Client: The target is 3-dehydroquinate dehydratase 2: MSLFTILNGPNLNLLGQRQPEIYGYETLADVEADCRAIAEAAGHELFFAQSNREYELIDWIHEARGKSAGIVINPGAFTHTSVAILDALNAFEAPVIEVHISNIHKREVFRHHSYVSTRAEGVIAGLGIEGYGVALRHLINLFSRSS

The starting minibinder is: SPPLSLYEAHDSMDVMIAYWEQNGMTPEQRKIYDELKAIKAGDMELDAFMLRVEELAKELDALLKAQ

The predicted pose of the binder on its target:
């Protein structure tokens, strides 16, 4: 049994709100429920959080050190702007997977750079909310091999 | 393709503002930046907000590609 951590950056609390027939019905709470089912079925615990505040994300990364077997992070806008989150992730000593709901590489040029990618073991982009489950299953699989 | 969702519009606005604050801006880009700041501070109708932010993101993208 171990702990896995999923962190979500700014604005992701708005996921699934407004015109869901166009943009999808799934909320961040639905993502959490799906990921919790995955972790629990494998005999693990999950910490799942979202913040619009950079310092809260940093503090949660620090708290994961020595406790969590891996981090899945969707940094939101901090993907492109936050050296501080990158530095916090560099202090975390287990695997990190970066997730984006959209394919940021098909979007505006100012979205193409990610600080987090220089630390992450892998990046999943453009698979919608399914990317979270894929990332989490990968971390659980890595843990099984190393333990 | 559909216009930006609510989440995407707020994300786009935050990313564009941060981009310009980190990189500086030309007079043409300053006009877009000033509009974004006004939208963020104001009470624009929600559908208009989402569409306008998408338009400004496309405009910034085009300006950057022209460099």

Consultant: Every structure and binding effect discussed here is computed rather than measured.

Client: Does editing the binder with Q22K, M50Q, L51E and D61Q compromise recognition of the target?

Consultant: Yes, predicted recognition suffers badly. In binder helix 3, Met50 originally rests against target Arg18, while Asp61 meets target Glu108 and hydrogen-bonds to the Val109 backbone. Binder Gln22 and Leu51 make little contact. The variant cannot be placed reliably, so disruption of those helix 3 contacts is only an inference.

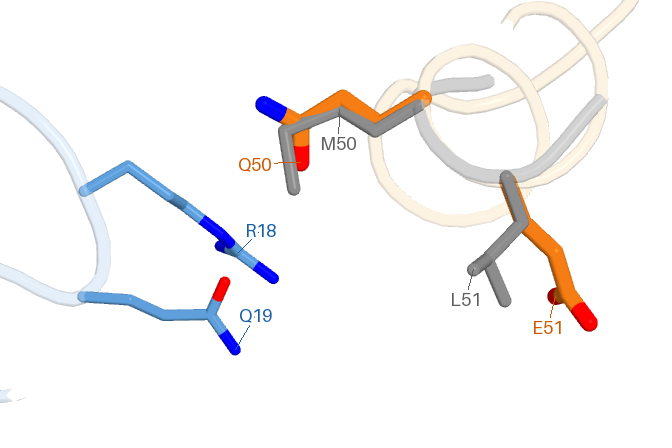
M50Q and L51E overlaid on the earlier pose near target Arg18 and Gln19, with old side chains gray, new ones orange and target residues blue. Dashes in these pictures mark polar contacts in a single prediction; the text goes by what most predictions agree on, which may be fewer bonds.

Client: Do L4M, Y7M, E8Q and H10T undermine what the incumbent, our best design so far, does well?

Consultant: Yes, severely, and the prediction yields no dependable complex. In binder helix 1, Tyr7 lies against target Asn11, Leu12, Leu14 and Leu15, a patch binder His10 partly shares. Removing both rings may leave this largely hydrophobic surface poorly covered.

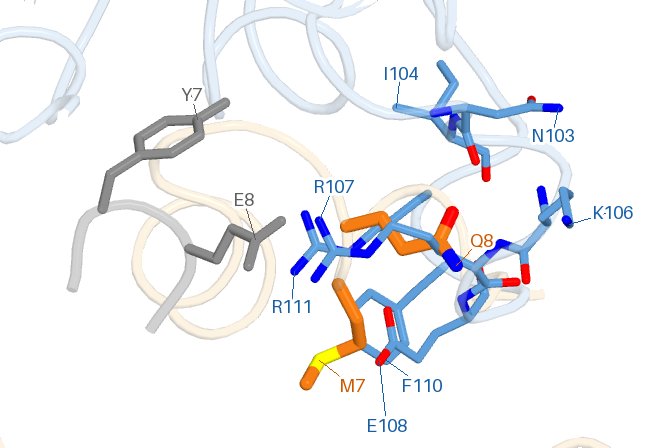
Y7M and E8Q overlaid on the earlier pose, with target Arg107, Phe110 and Arg111.

Client: Do Y7L and Q22E strengthen binding?

Consultant: No, predicted binding gets weaker, and the placement is uncertain. Binder Gln22 only grazes target His80 and Thr81, making the loss of binder Tyr7 the likelier cause. Leucine is hydrophobic but lacks the ring's broad face.

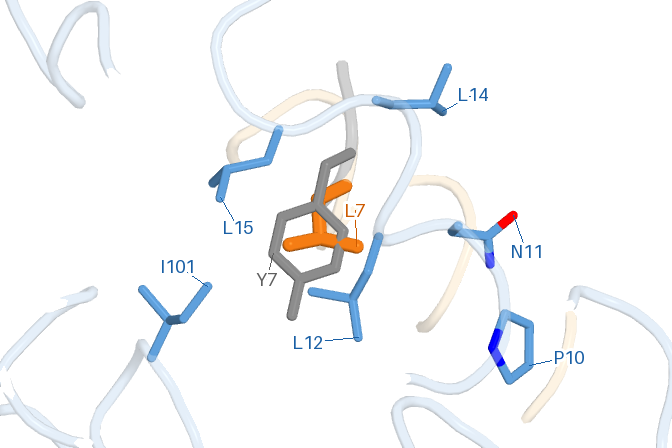
Y7L with target Asn11, Leu12, Leu14 and Leu15.

Client: Do S5L, Y7V, S12E and L60I compromise recognition?

Consultant: Yes, modelled recognition falls sharply, with no clear binding arrangement. Besides removing binder Tyr7, the variant replaces Ser12, which hydrogen-bonds to target Arg107 and Arg111. It also alters binder Ser5 and Leu60, which touch target Tyr23 and Phe110 respectively. Any of these could contribute.

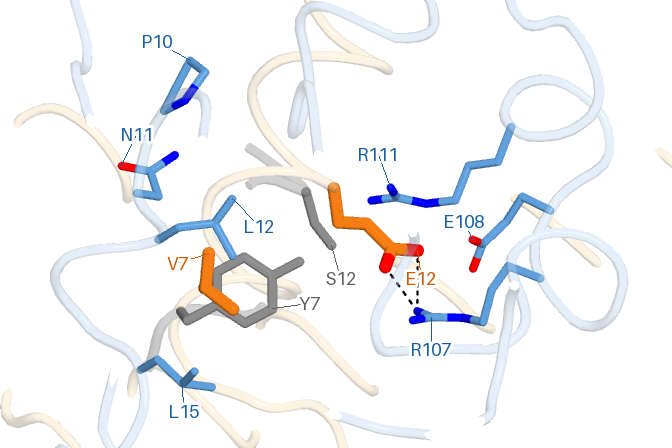
Y7V and S12E with target Leu12, Leu15, Arg107 and Arg111.

Client: Do D11I and L46E undermine the incumbent?

Consultant: Yes, the predicted setback is large, and the geometry is unresolved. Binder Asp11, in helix 1, forms a salt bridge with target Arg111 and a hydrogen bond to the Ala77 backbone. An isoleucine side chain can do neither. Binder Leu46, against target Arg18, changes too, so the cause is not isolated.

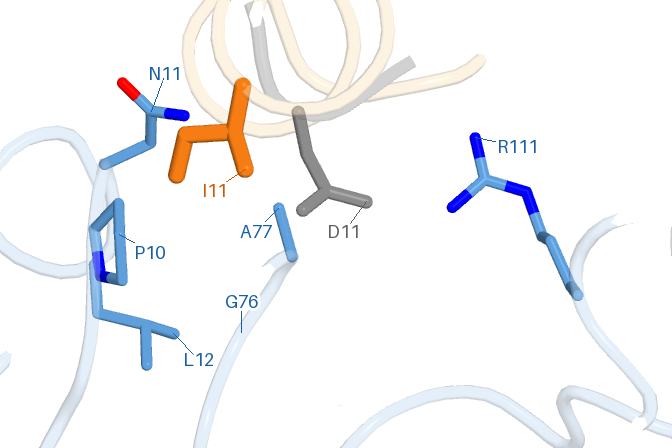
D11I overlaid on the earlier pose, with target Ala77 and Arg111.

Client: Do Y7N and M16V strengthen binding?

Consultant: No, binding is expected to be much weaker. Both binder side chains shrink: Tyr7 on the target's leucine patch, and Met16 on target Phe110. Lost hydrophobic packing is plausible, though no trustworthy structure shows it.

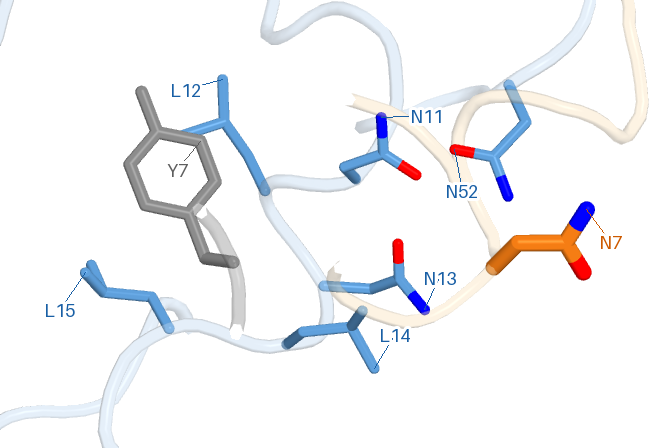
Y7N overlaid on the earlier pose, with target Asn11, Leu12, Leu14 and Leu15.

Client: Do V53I and D61E compromise recognition?

Consultant: Yes, heavily, and the prediction leaves the binder's position in doubt. Glutamate keeps binder Asp61's charge, but its extra length may spoil the hydrogen bond to the backbone of target Val109. Binder Val53 has no persistent target contact, though enlarging it could disturb the binder's own packing.

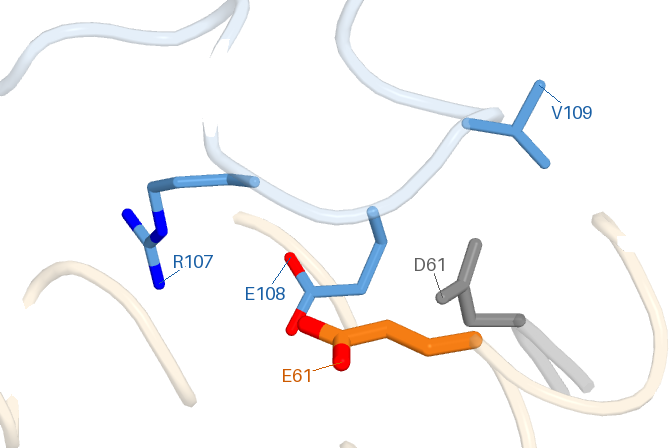
D61E overlaid on the earlier pose, with target Glu108 and Val109.

Client: Do L4M and D43N undermine the incumbent's strengths?

Consultant: No, they are predicted to build on them, and both carry forward. Binder Met4 keeps Leu4's backbone hydrogen bond to target Tyr23, while binder loop position 43 has no lasting contact before or after. Binder Ser12 loses its hydrogen bond to target Arg107. These contacts do not explain the gain.

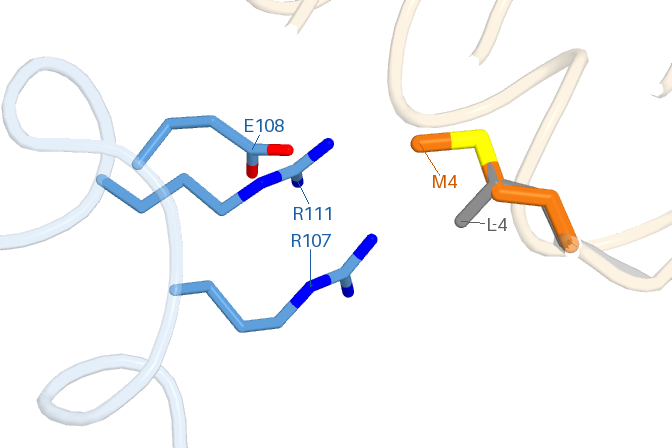
L4M with target Arg107, Glu108 and Arg111.

Client: Do P3I and D61W strengthen binding?

Consultant: No, computed binding gets far weaker, without a reliable fit. Binder loop residue Pro3 makes a backbone hydrogen bond to target Tyr23, which isoleucine could in principle keep. Bulky tryptophan, however, cannot mimic binder Asp61's carboxylate beside target Val109, so I suspect that edit more.

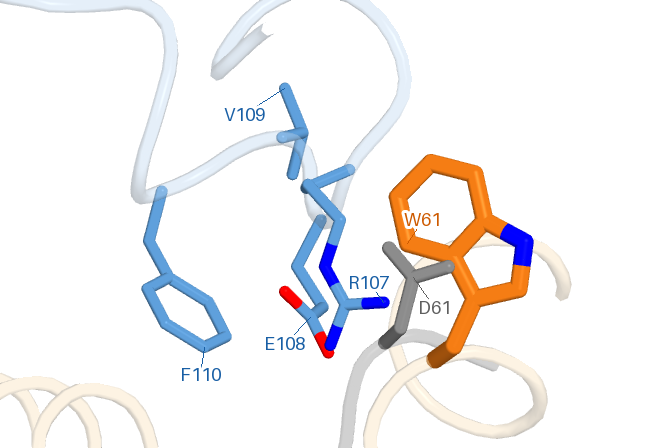
D61W with target Glu108, Val109 and Phe110.

Client: Do V15I and L46Y compromise recognition?

Consultant: No, predicted recognition improves, and both join the incumbent. In binder helix 1, Ile15 touches target Ala77, His80 and Phe110 as valine does, perhaps filling the space better. Binder Tyr46 retains the packing against target Arg18 and adds a hydrogen bond to its backbone. Either edit may be responsible.

Elsewhere, binder Pro3 gains target Pro20 and Ile22, and binder Ser5 moves from target Tyr23 to Gln19. Binder Met4 and Tyr19 lose their respective contacts with target Tyr23 and Phe110.

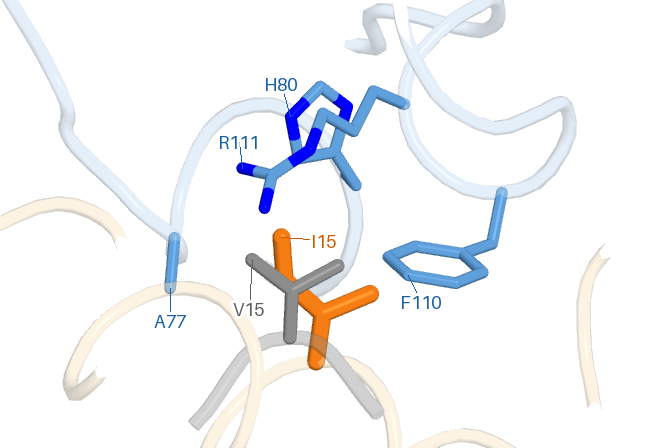
V15I with target Ala77, His80 and Phe110.

Client: Do S5P and Y46D undermine what the incumbent does well?

Consultant: Yes, they are predicted to undermine it. Binder Asp46 still touches target Arg18, but loses the backbone hydrogen bond and shows no salt bridge despite its charge. Binder Pro5 meets target Tyr23 instead of Gln19, and binder Pro3 leaves target Pro20 and Ile22. New packing by binder Leu6 on target Arg18 and binder Asp11 on target Asn11 apparently fails to compensate.

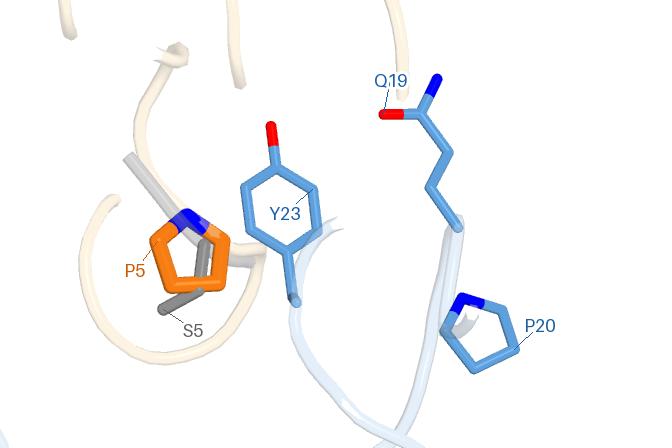
S5P with target Gln19, Pro20 and Tyr23.

Client: Do P3S, L6V, E8K and Y46F strengthen binding?

Consultant: No, predicted binding drops steeply, and the new contacts are uncertain. The incumbent's Glu8 forms a salt bridge with target Arg107 and a hydrogen bond with Ser102, so lysine may bring repulsion. Phenylalanine lacks binder Tyr46's hydroxyl, and the other edits may trim packing against target Pro20, Ile22 and Leu14.

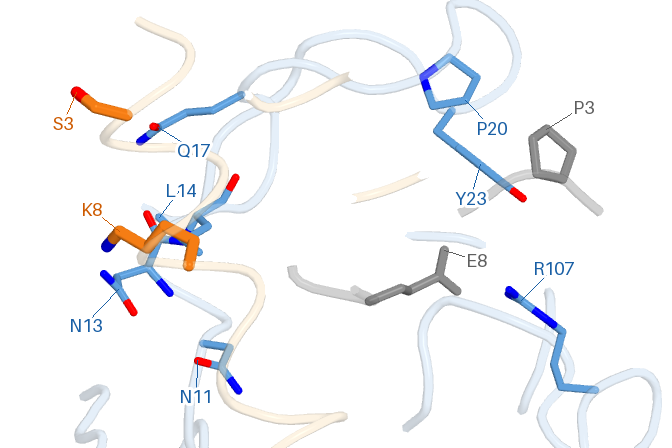
E8K and P3S overlaid on the earlier pose, with target Pro20, Tyr23 and Arg107.

Client: Do P3L and L6V compromise recognition?

Consultant: Yes, modelled recognition declines. Binder Leu3 only brushes target Pro20 and Tyr23, without proline's packing or backbone hydrogen bond. Binder Val6 keeps target Leu14 and adds Gln17 and Arg18, but binder Tyr7 loses touch with that leucine. The losses may outweigh the additions.

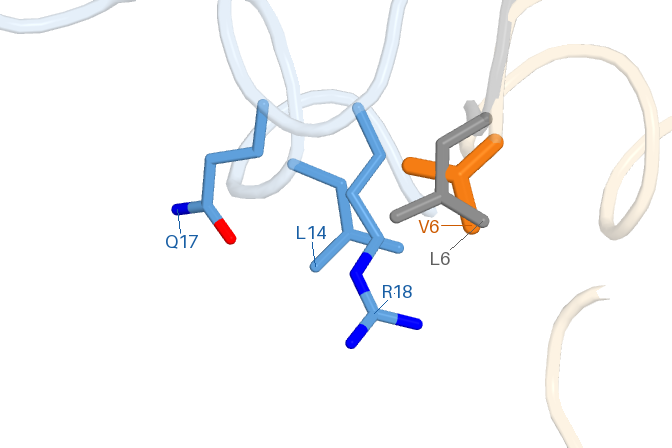
L6V with target Leu14, Gln17 and Arg18.

Client: Do P3L, S12T, W20M and Q22S undermine the incumbent?

Consultant: No, the prediction has them building on it, and all are kept. Binder Thr12 preserves serine's hydrogen bond to target Arg111 and adds packing against Phe110 and Arg111, plausibly through its extra methyl group. Binder Tyr19 also regains target Phe110. Binder Leu3 loses proline's packing but here holds the backbone bond to target Tyr23, while binder Met20 and Ser22 make no regular contact.

The gain comes despite lost hydrogen bonds from binder Glu8 and Tyr46 to target Ser102 and Arg18, and lost packing of binder Asp11 on target Ala77. No single edit can take the credit.

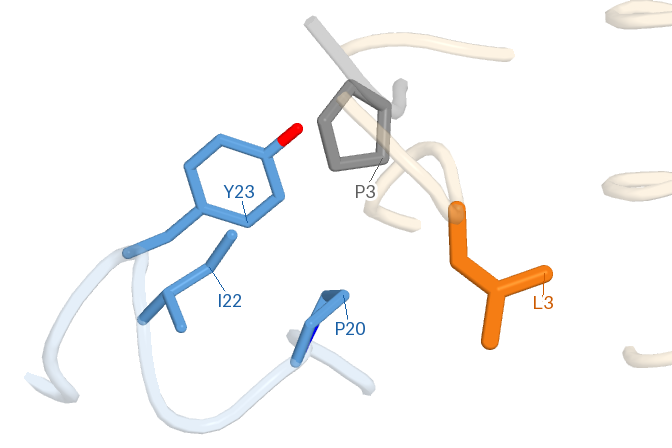
P3L with target Pro20, Ile22 and Tyr23.

Client: Do S5L and A57N strengthen binding?

Consultant: No, binding is predicted to weaken greatly. Binder Leu5 stays against target Gln19, and binder Asn57, in helix 3, packs against and hydrogen-bonds to target Glu108, which alanine hardly reaches. Yet binder Tyr7 and Thr12 lose packing on target Asn11 and Arg111 respectively. Helix 1 may sit less well, though the contacts scarcely explain so large a drop.

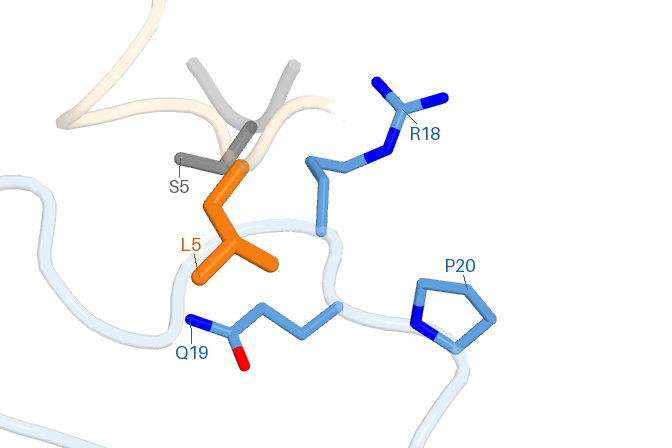
S5L with target Arg18, Gln19 and Pro20.

Client: Do S1F, D11Y, D14Q and Y19K compromise recognition?

Consultant: Yes, predicted recognition is far poorer, with no convincing placement. Binder Ser1 only skims target Tyr23, but binder Asp11, Asp14 and Tyr19 supply a salt bridge to target Arg111, a hydrogen bond to Asn11 and packing on Phe110. Replacing them together probably disrupts much of helix 1's binding face.

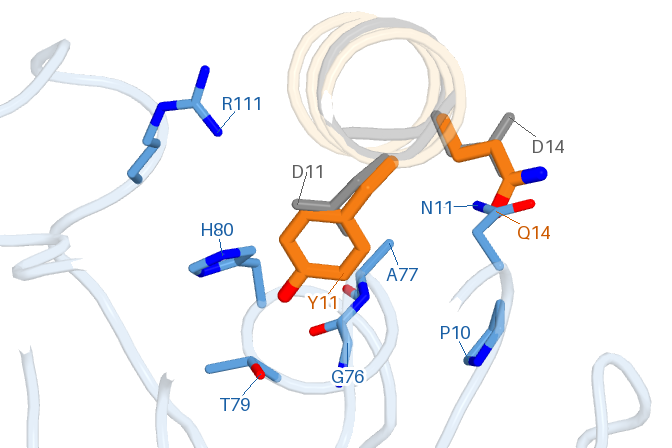
D14Q and D11Y overlaid on the earlier pose, with target Asn11, Ala77 and Arg111.

Client: Which design comes out best overall?

Consultant: The one carrying P3L, L4M, S12T, V15I, W20M, Q22S, D43N and L46Y. It is predicted to bind far better than the start, with a confidently modelled interface.

Its sequence is: SPLMSLYEAHDTMDIMIAYMESNGMTPEQRKIYDELKAIKAGNMEYDAFMLRVEELAKELDALLKAQ

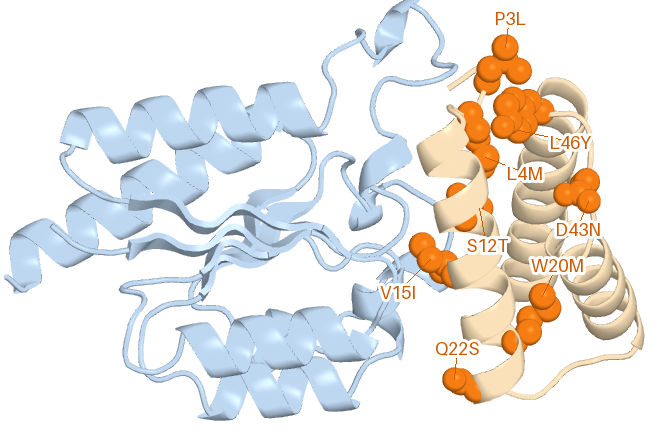
The final complex, with the target pale blue, the binder pale orange and side chains that differ from the start as orange spheres.

Client: What does this target want from a binder?

Consultant: The predictions favor a helix 1 that combines hydrophobic coverage with well-placed acids. Binder Tyr7 and His10 lay rings over the patch around target Asn11 and Leu14. Binder Glu8 and Asp11 pair with target Arg107 and Arg111, and binder Asp14 hydrogen-bonds to target Asn11. Around target Phe110, they favor a small hydroxyl-bearing residue, binder Thr12, alongside the hydrophobic surfaces of Ile15, Met16, Tyr19, Leu60 and Leu64.

In helix 3, they favor binder Tyr46 and Asp47 for packing and charge pairing with target Arg18, and the short binder Asp61 at the backbone of target Val109. They argue against replacing binder Tyr7, Asp11 or Asp61, even conservatively at position 61, or putting positive charge opposite the target's arginines. Every variant combines edits, so these preferences for individual positions remain inferences.